# Shaping a minibinder against an RNA polymerase sigma factor

The surface this binder covers on its target, an RNA polymerase sigma factor, is built from helices and mixes exposed hydrophobic side chains with many acidic ones. The binder has 70 residues and meets it with two helices and an opening loop. All structures and binding effects here are model predictions, and experiments might show something different.

Target sequence: MEQSSKSVCDQPVFTELFETHAEAVRNLIYYKCGDRDQAEDVMQEAFIKLWDHCKKVLFDKAKGFLCTVANNLFLNQVARKKVRLEYSKIPRSNKNVESPDFVMEEKEFMDKLQRAIGELPDGQREVFLLNRIDKKTYKEIAEMLEISVKAVEKRMHNALKKMRVLIKNI

Starting binder: MTLWERLSEEDRRELRRLFNEAFSAIQRIYEEALRSGESPEEAKRIFRELFREALRGMMRLMEEVARRRQ

Structure prediction before any mutation:
């Protein structure tokens, strides 16, 4: 009862939502475009929009609102300036979700893997990365992308199938 | 594990305190701009720019603290 009565317009509540969801919202956009600065800008604007609409957004619906707004902001940016998607050229950042001291000791294999990921259709790449890097469950991914769990399963199946072919031929 | 979940409880409390203080300061700047006669549009622009910088700073601090705990 108390959790359902939380107001997004309450500063501590808004802060909690940022603490909990900022990384996932940033990563959602990063997996579409491979540009960390653009992903952070979109994430920041999505939270500003959440604050602007805080009286109308229920606490339990805030994550969905953020993901929807972030996707729309990104699509609007793509439509206006033709953002190039050069995922294979974007370095992996230690500042992402799992920022261990990742060392590119197997540089050639990692380059091939990054290229294969970049060749996935956008929907498959999103699901693959959210699951394999961000460790989101299929249910969480379905909520984030606003698709059914079965659609997530199908995208993941097709992503793995394509990855096996791409890695085998590379 | 999310970035936030990797932080200690003490780090979470400190980061939360810093962000809430910054947010409160930005609200006061917005209110003062309106009282001093700035247009509502300009006051909102100032608020949004400062708010964006606070969100950026918070994200960077969360990442830095989490990295140091590695």
């Amino acid at each position: 009862m108390e959790q359902s009565s939380k107001s997004v317009c309450d500063q501590p509540v808004f802060t909690e939502l940022f603490e909990t969801h900022a990384e996932a919202v940033r990563n959602l956009i990063y997996y579409k475009c491979g540009d960390r600065d653009q992903a952070e800008d979109v994430m920041q604007e999505a939270f500003i929009k959440l604050w602007d609409h805080c009286k109308k957004v229920l606490f339990d619906k805030a994550k969905g609102f953020l993901c929807t707004v972030a996707n729309n902001l990104f699509l609007n940016q793509v439509a206006r300036k033709k953002v190039r998607l050069e995922y294979s050229k974007i370095p992996r950042s230690n500042k992402n979700v799992e920022s261990p001291d990742f060392v590119m000791e197997e540089k050639e294999f990692m380059d091939k893997l990054q290229r294969a990921i970049g060749e996935l259709p956008d929907g498959q790449r999103e699901v693959f990365l959210l699951n394999r890097i961000d460790k989101k469950t299929y249910k969480e991914i379905a909520e984030m992308l606003e698709i059914s769990v079965k659609a997530v399963e199908k995208r993941m199946h097709n992503a793995l199938k394509k990855m096996r072919v791409l890695i085998k031929n590379i | 594990m999310t970035l936030w979940e990797r932080l200690s409880e003490e780090d979470r409390r400190e980061l939360r305190r810093l962000f809430n203080e910054a947010f409160s300061a930005i609200q006061r700047i917005y209110e003062e701009a309106l009282r001093s006669g700035e247009s509502p549009e300009e006051a909102k622009r100032i608020f949004r720019e400062l708010f964006r910088e606070a969100l950026r700073g918070m994200m960077r601090l969360m990442e830095e603290v989490a990295r140091r705990r590695q």

Every mutation is in the binder. Each mutant is built from and compared with the reference, the best design so far, which is initially the starting binder.

## 1. Position 55

Leu55, in the second helix, rests against target Phe18 and Gln44. Does changing leucine 55 to lysine retain, exceed or fall short of the reference's binding?

It falls far short in the prediction, and no reliable placement emerges. Burying a charge beside an aromatic ring is probably costly.

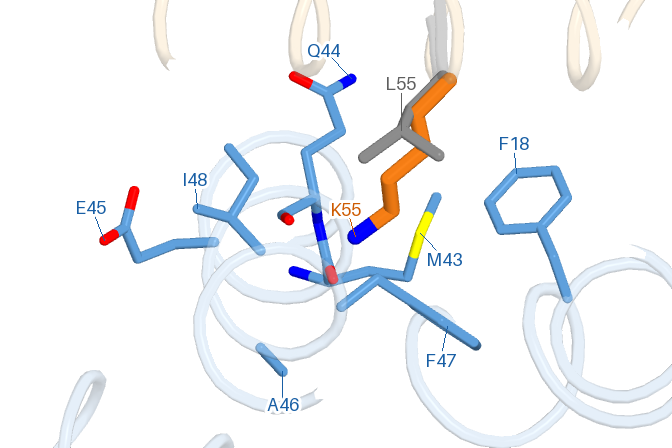
Leucine 55 to lysine, overlaid on the reference pose near target Phe18 and Gln44, with the old side chain gray, the new one orange and target residues blue. Only one of the repeated predictions is pictured each time, with dashes for its possible hydrogen bonds; some don't hold up in repeat predictions, and the text doesn't count them.

## 2. Positions 20, 23 and 47

Binder Asn20 hydrogen-bonds to target Thr15, Phe23 lies against target Gln11 and Trp51, and binder Phe47 also meets that tryptophan. Does changing asparagine 20 to tyrosine, phenylalanine 23 to tyrosine and phenylalanine 47 to histidine sacrifice binding strength?

Yes, a great deal of predicted strength is lost, and the complex becomes uncertain. More polar rings may suit the tryptophan poorly, but no single mutation can be blamed.

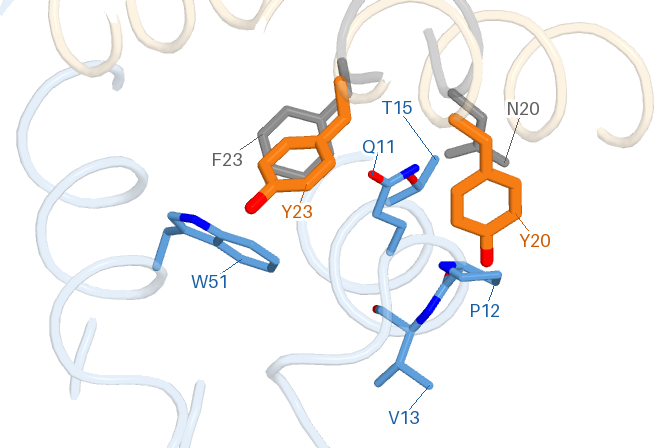
Phenylalanine 23 to tyrosine and asparagine 20 to tyrosine, overlaid on the reference pose near target Gln11, Thr15 and Trp51.

## 3. Positions 2, 3 and 52

In the binder's loop, Thr2 grazes target Glu23, while Leu3 leans on it and adds a backbone hydrogen bond. Binder Arg52 forms a salt bridge with target Glu45, hydrogen-bonds to the Asp41 backbone and lies along Gln44 and Ile48. Would you expect tighter or looser binding after changing threonine 2 to aspartate, leucine 3 to alanine and arginine 52 to leucine?

Much looser, according to the model, which cannot dock the mutant convincingly. Adding negative charge and removing positive charge plausibly both hurt on this acidic surface.

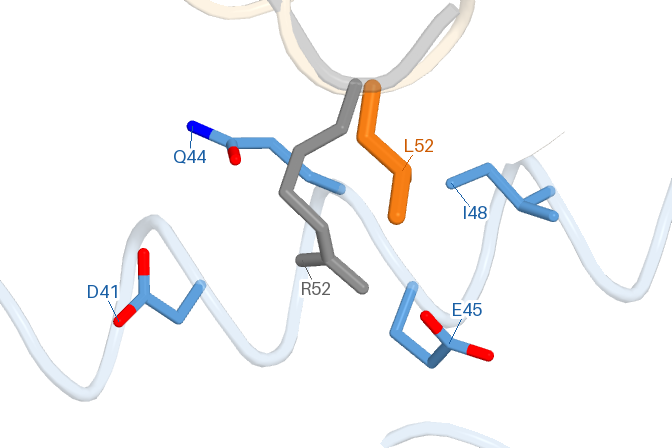
Arginine 52 to leucine, overlaid on the reference pose near target Asp41, Gln44, Glu45 and Ile48.

## 4. Position 23

Phe23, in the binder's first helix, covers target Gln11 and Trp51. Does changing phenylalanine 23 to arginine make a weaker binder?

Yes, it is predicted to be weaker, with no dependable pose. A flexible, charged chain probably covers the tryptophan less well than a nonpolar ring.

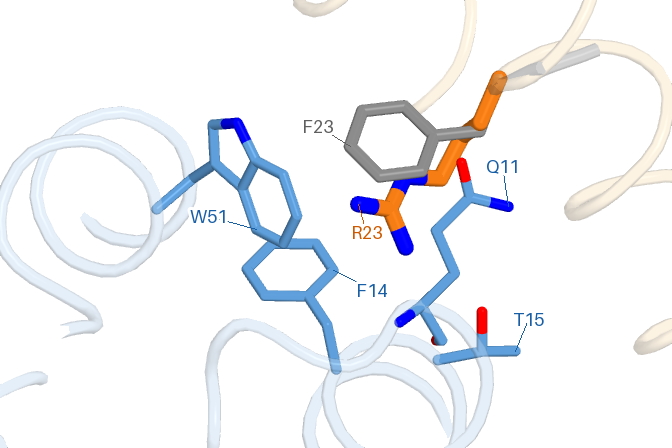
Phenylalanine 23 to arginine, overlaid on the reference pose near target Gln11, Phe14 and Trp51.

## 5. Position 55

Binder Leu55 nestles against target Phe18 and Gln44. In your view, does changing leucine 55 to phenylalanine make the binder stick better?

No, computed binding is far worse, and the arrangement is unresolved. Since lysine also fares badly, the site seems to select for leucine's size and shape as well as its nonpolar character.

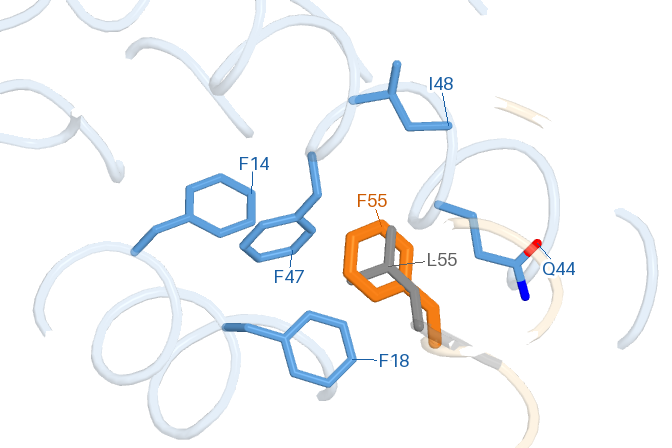
Leucine 55 to phenylalanine, with target Phe14, Phe18, Gln44, Phe47 and Ile48.

## 6. Position 20

Binder Asn20 makes a hydrogen bond to target Thr15. With only asparagine 20 to tyrosine, does the mutant match, surpass or trail the reference?

It trails in predicted binding and has no trustworthy placement. Tyrosine can hydrogen-bond too, but its hydroxyl likely reaches too far to replace the short amide.

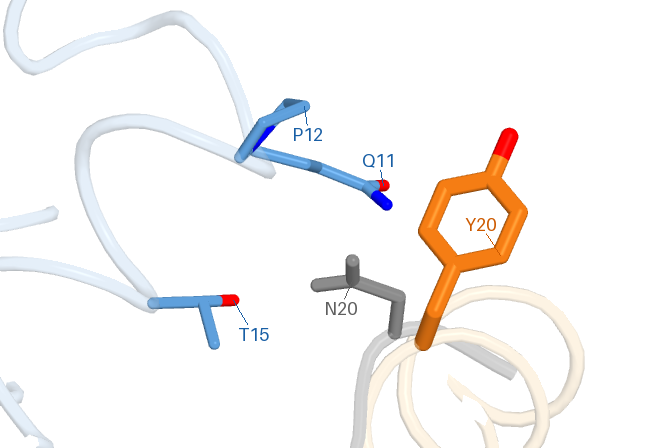
Asparagine 20 to tyrosine, overlaid on the reference pose near target Gln11, Pro12 and Thr15.

## 7. Positions 19, 48 and 63

Binder Phe19 touches target Thr15. Arg48 pairs with target Glu45 and Asp52 and leans on Ile48, while Glu63 pairs with target Arg26 and Arg36, close to the like-charged Glu40. Does changing phenylalanine 19 to arginine, arginine 48 to glutamate and glutamate 63 to aspartate cost binding strength?

Yes, the predicted cost is large, and no clear binding mode survives. Reversing the charge at 48 could turn attraction into repulsion, though the other mutations may contribute.

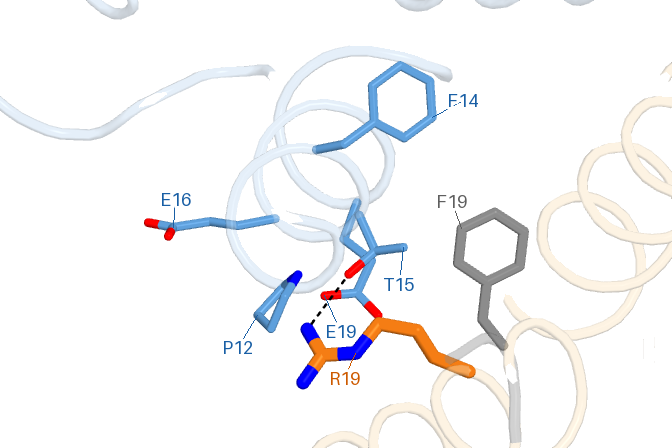
Phenylalanine 19 to arginine, with target Phe14, Thr15, Glu16 and Glu19.

## 8. Position 52

Binder Arg52 runs along target Gln44 and Ile48, bonding with Glu45 and the Asp41 backbone. Would you say that changing arginine 52 to tyrosine tightens or loosens binding?

It loosens predicted binding and leaves the pose in doubt. Tyrosine offers packing surface but, like leucine, cannot form the salt bridge, which suggests that the charge matters.

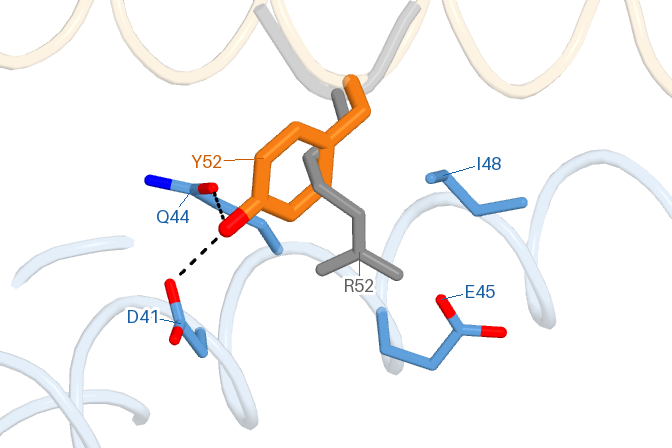
Arginine 52 to tyrosine, with target Asp41, Gln44, Glu45 and Ile48.

## 9. Position 48

Binder Arg48 spans target Glu45 and Asp52 and contacts Ile48. Does changing arginine 48 to tryptophan weaken the binder?

Yes, modelled binding is weaker, and the docking is unreliable. Any extra hydrophobic contact apparently fails to repay the loss of charge pairing.

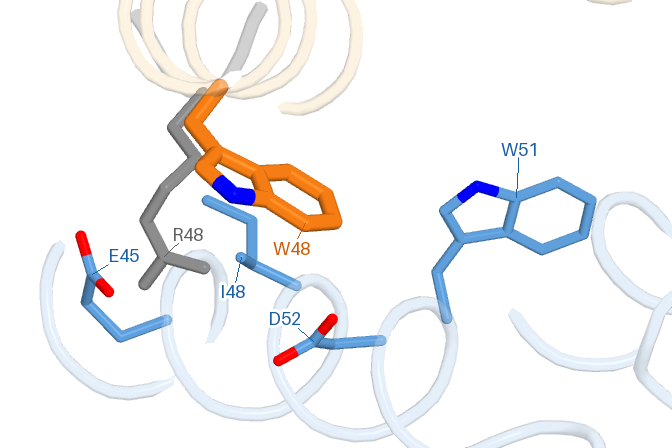
Arginine 48 to tryptophan, with target Glu45, Ile48, Trp51 and Asp52.

## 10. Position 51

Binder Phe51, in the second helix, presses against target Phe14, Ile48 and Trp51. Do you think changing phenylalanine 51 to leucine improves the binder's hold?

Yes, predicted binding improves greatly, and this mutant becomes the reference. Leu51 keeps only the contact with target Ile48, while binder Phe19 now reaches target Phe18. The smaller side chain may let neighboring residues settle better, so a residue that touches more is not necessarily a better fit.

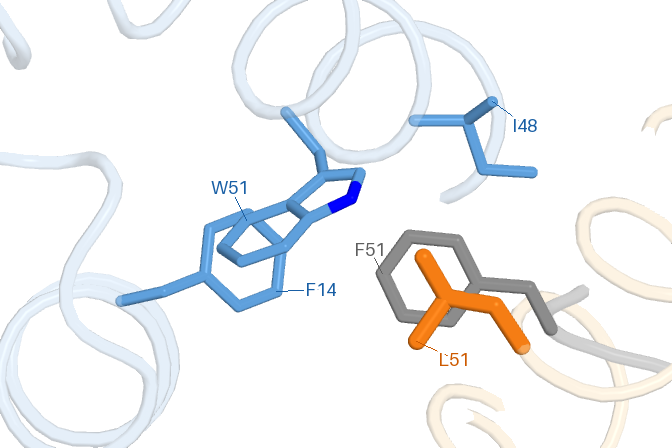
Phenylalanine 51 to leucine, with target Phe14, Ile48 and Trp51.

## 11. Positions 55, 59 and 62

Binder Leu55 meets target Phe18 and Gln44, Met59 meets target Ala22, Glu23 and Met43, and Met62 meets target Glu19. Does changing leucine 55 to phenylalanine, methionine 59 to phenylalanine and methionine 62 to tyrosine keep, raise or lower binding?

It lowers predicted binding sharply. Each ring touches more of the target, and all reach its Phe18. However, binder Met58 loses that residue, and Leu51 shifts from target Ile48 to Trp51. Crowding is plausible, and Phe55 is a suspect given its earlier result alone.

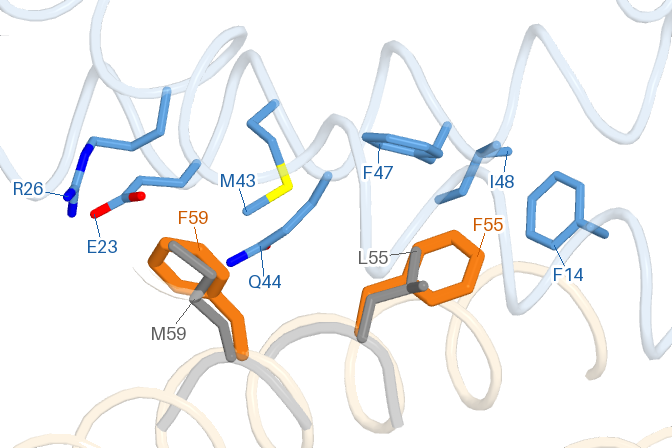
Methionine 59 to phenylalanine and leucine 55 to phenylalanine, with target Phe14, Glu23, Met43, Gln44 and Ile48.

## 12. Positions 3, 20 and 56

Binder Leu3 holds target Glu23, Asn20 bonds to target Thr15, and Arg56 now only brushes target Asp41 and Gln44. Is strength given up by changing leucine 3 to phenylalanine, asparagine 20 to valine and arginine 56 to leucine?

Yes, a lot of it in the prediction, which yields no credible pose. Valine cannot supply the side-chain hydrogen bond, and Leu56 removes a charge near an acid, but their effects cannot be separated.

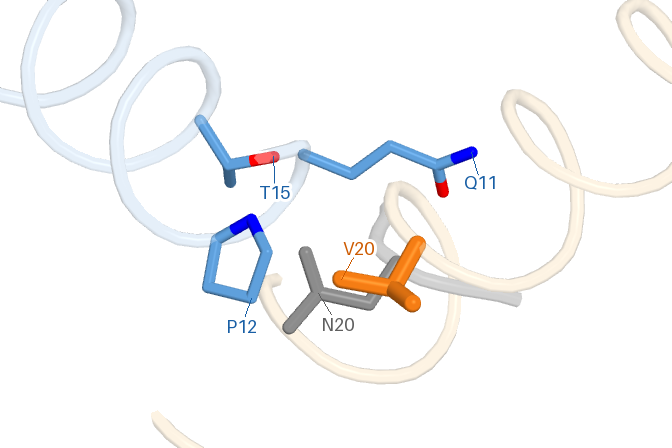
Asparagine 20 to valine, with target Gln11, Pro12 and Thr15.

## 13. Position 3

Binder Leu3 engages target Glu23 through packing and a backbone hydrogen bond. Would you expect leucine 3 to phenylalanine, on its own, to bind more tightly or more loosely?

More loosely, the model predicts. Phe3 keeps both interactions, but binder Arg6 loses its salt bridge to target Glu23. The larger ring may disturb the loop around it.

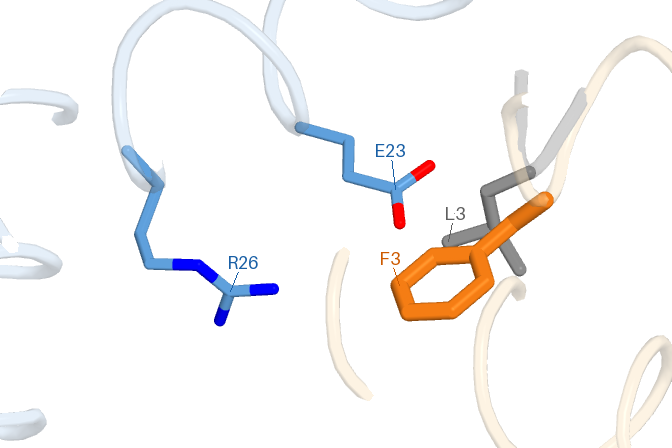
Leucine 3 to phenylalanine, with target Glu23 and Arg26.

## 14. Positions 23, 51 and 59

Binder Phe23 now covers target Gln11, Phe14 and Trp51. Leu51 touches target Ile48, and Met59 touches target Ala22, Glu23 and Met43. Is the binder weaker after changing phenylalanine 23 to arginine, leucine 51 to phenylalanine and methionine 59 to phenylalanine?

Yes, far weaker in the calculation, with no settled position on the target. Arg23 and Phe51 have each compared poorly before, so this says little about Phe59.

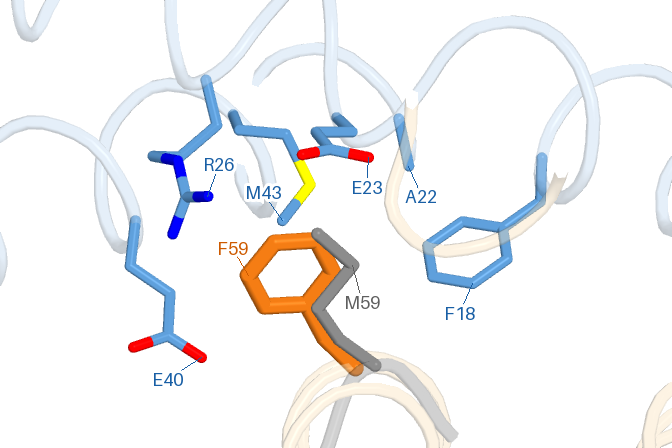
Methionine 59 to phenylalanine, with target Phe18, Ala22, Glu23 and Met43.

## 15. Position 47

Binder Phe47 sits against target Trp51. Would changing phenylalanine 47 to tyrosine help the binder stick?

No, predicted binding is much worse. Tyr47 keeps the packing and even adds a hydrogen bond to the tryptophan, while binder Ser24 loses a backbone hydrogen bond with target Gln11. These small shifts do not readily explain so large a drop.

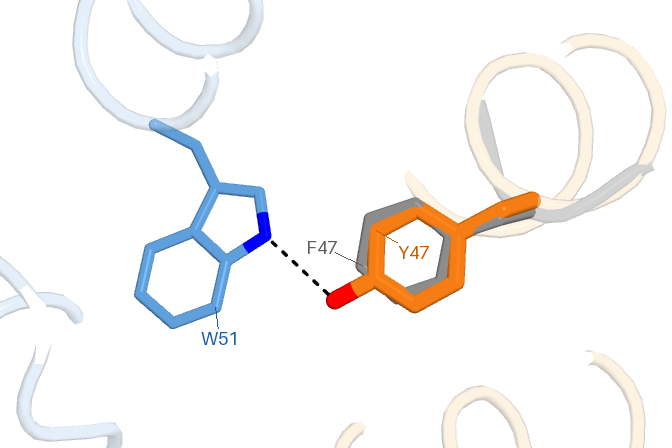
Phenylalanine 47 to tyrosine, with target Trp51.

## 16. Positions 44, 58 and 59

Binder Lys44 skims target Asp52, Met58 rests on target Phe18, and Met59 lies over target Ala22, Glu23 and Met43. Does changing lysine 44 to histidine, methionine 58 to lysine and methionine 59 to tyrosine retain, exceed or fall short of the reference's binding?

It exceeds it in the prediction and becomes the reference. His44 hydrogen-bonds to target Asp52. Lys58 stays against target Phe18 while forming a salt bridge with Glu19, and Tyr59 adds Phe18 to the methionine's contacts.

Elsewhere, binder Arg56 gains packing against target Gln44. Binder Phe19 leaves target Phe18, Met62 leaves target Glu19, and the Ser24 backbone bond disappears. The new polar pairings and broader coverage may outweigh these losses, but no mutation can be credited alone.

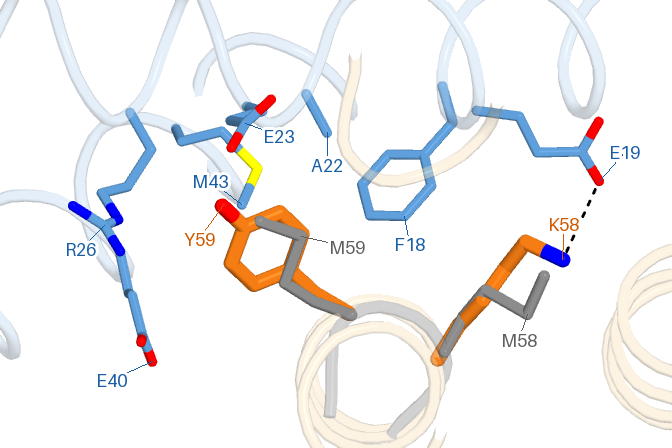
Methionine 59 to tyrosine and methionine 58 to lysine, with target Phe18, Glu19, Ala22, Glu23 and Met43.

## What this target wants

The best design is mutant 16, which carries His44, Leu51, Lys58 and Tyr59. It has a confidently modelled interface and is predicted to bind far better than the starting binder.

Final binder: MTLWERLSEEDRRELRRLFNEAFSAIQRIYEEALRSGESPEEAHRIFRELLREALRGKYRLMEEVARRRQ

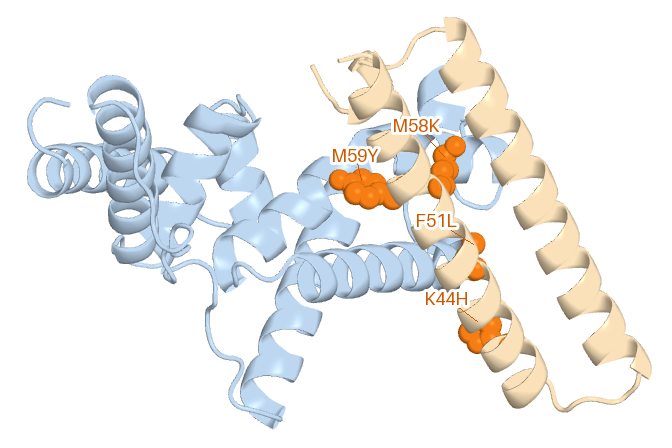
The final complex, with the target pale blue, the binder pale orange and the side chains that differ from the start as orange spheres.

The predictions favor a hydrophobic center of carefully matched size. Binder positions 51 and 55 prefer leucine to phenylalanine, against target Ile48 and Phe18 respectively, while positions 23 and 47 do best with phenylalanine beside target Trp51. Toward the edges, Asn20 supplies a short hydrogen bond to target Thr15, and Leu3 suits the loop at target Glu23.

Around that center, they favor complementary charge. Binder Arg48 and Arg52 face target Glu45, with Arg48 also reaching Asp52. In the final model, binder Arg6, Arg16, Arg56 and Arg60 pair with further target acids, and Glu63 meets target Arg26 and Arg36. His44, Lys58 and Tyr59 are supported only as a set.

The predictions argue against charge at binder positions 23 and 55, a hydroxyl on the ring at 47, and replacing the arginines at 48 and 52. They also caution against adding bulk or hydrogen bonds just to touch more of the target.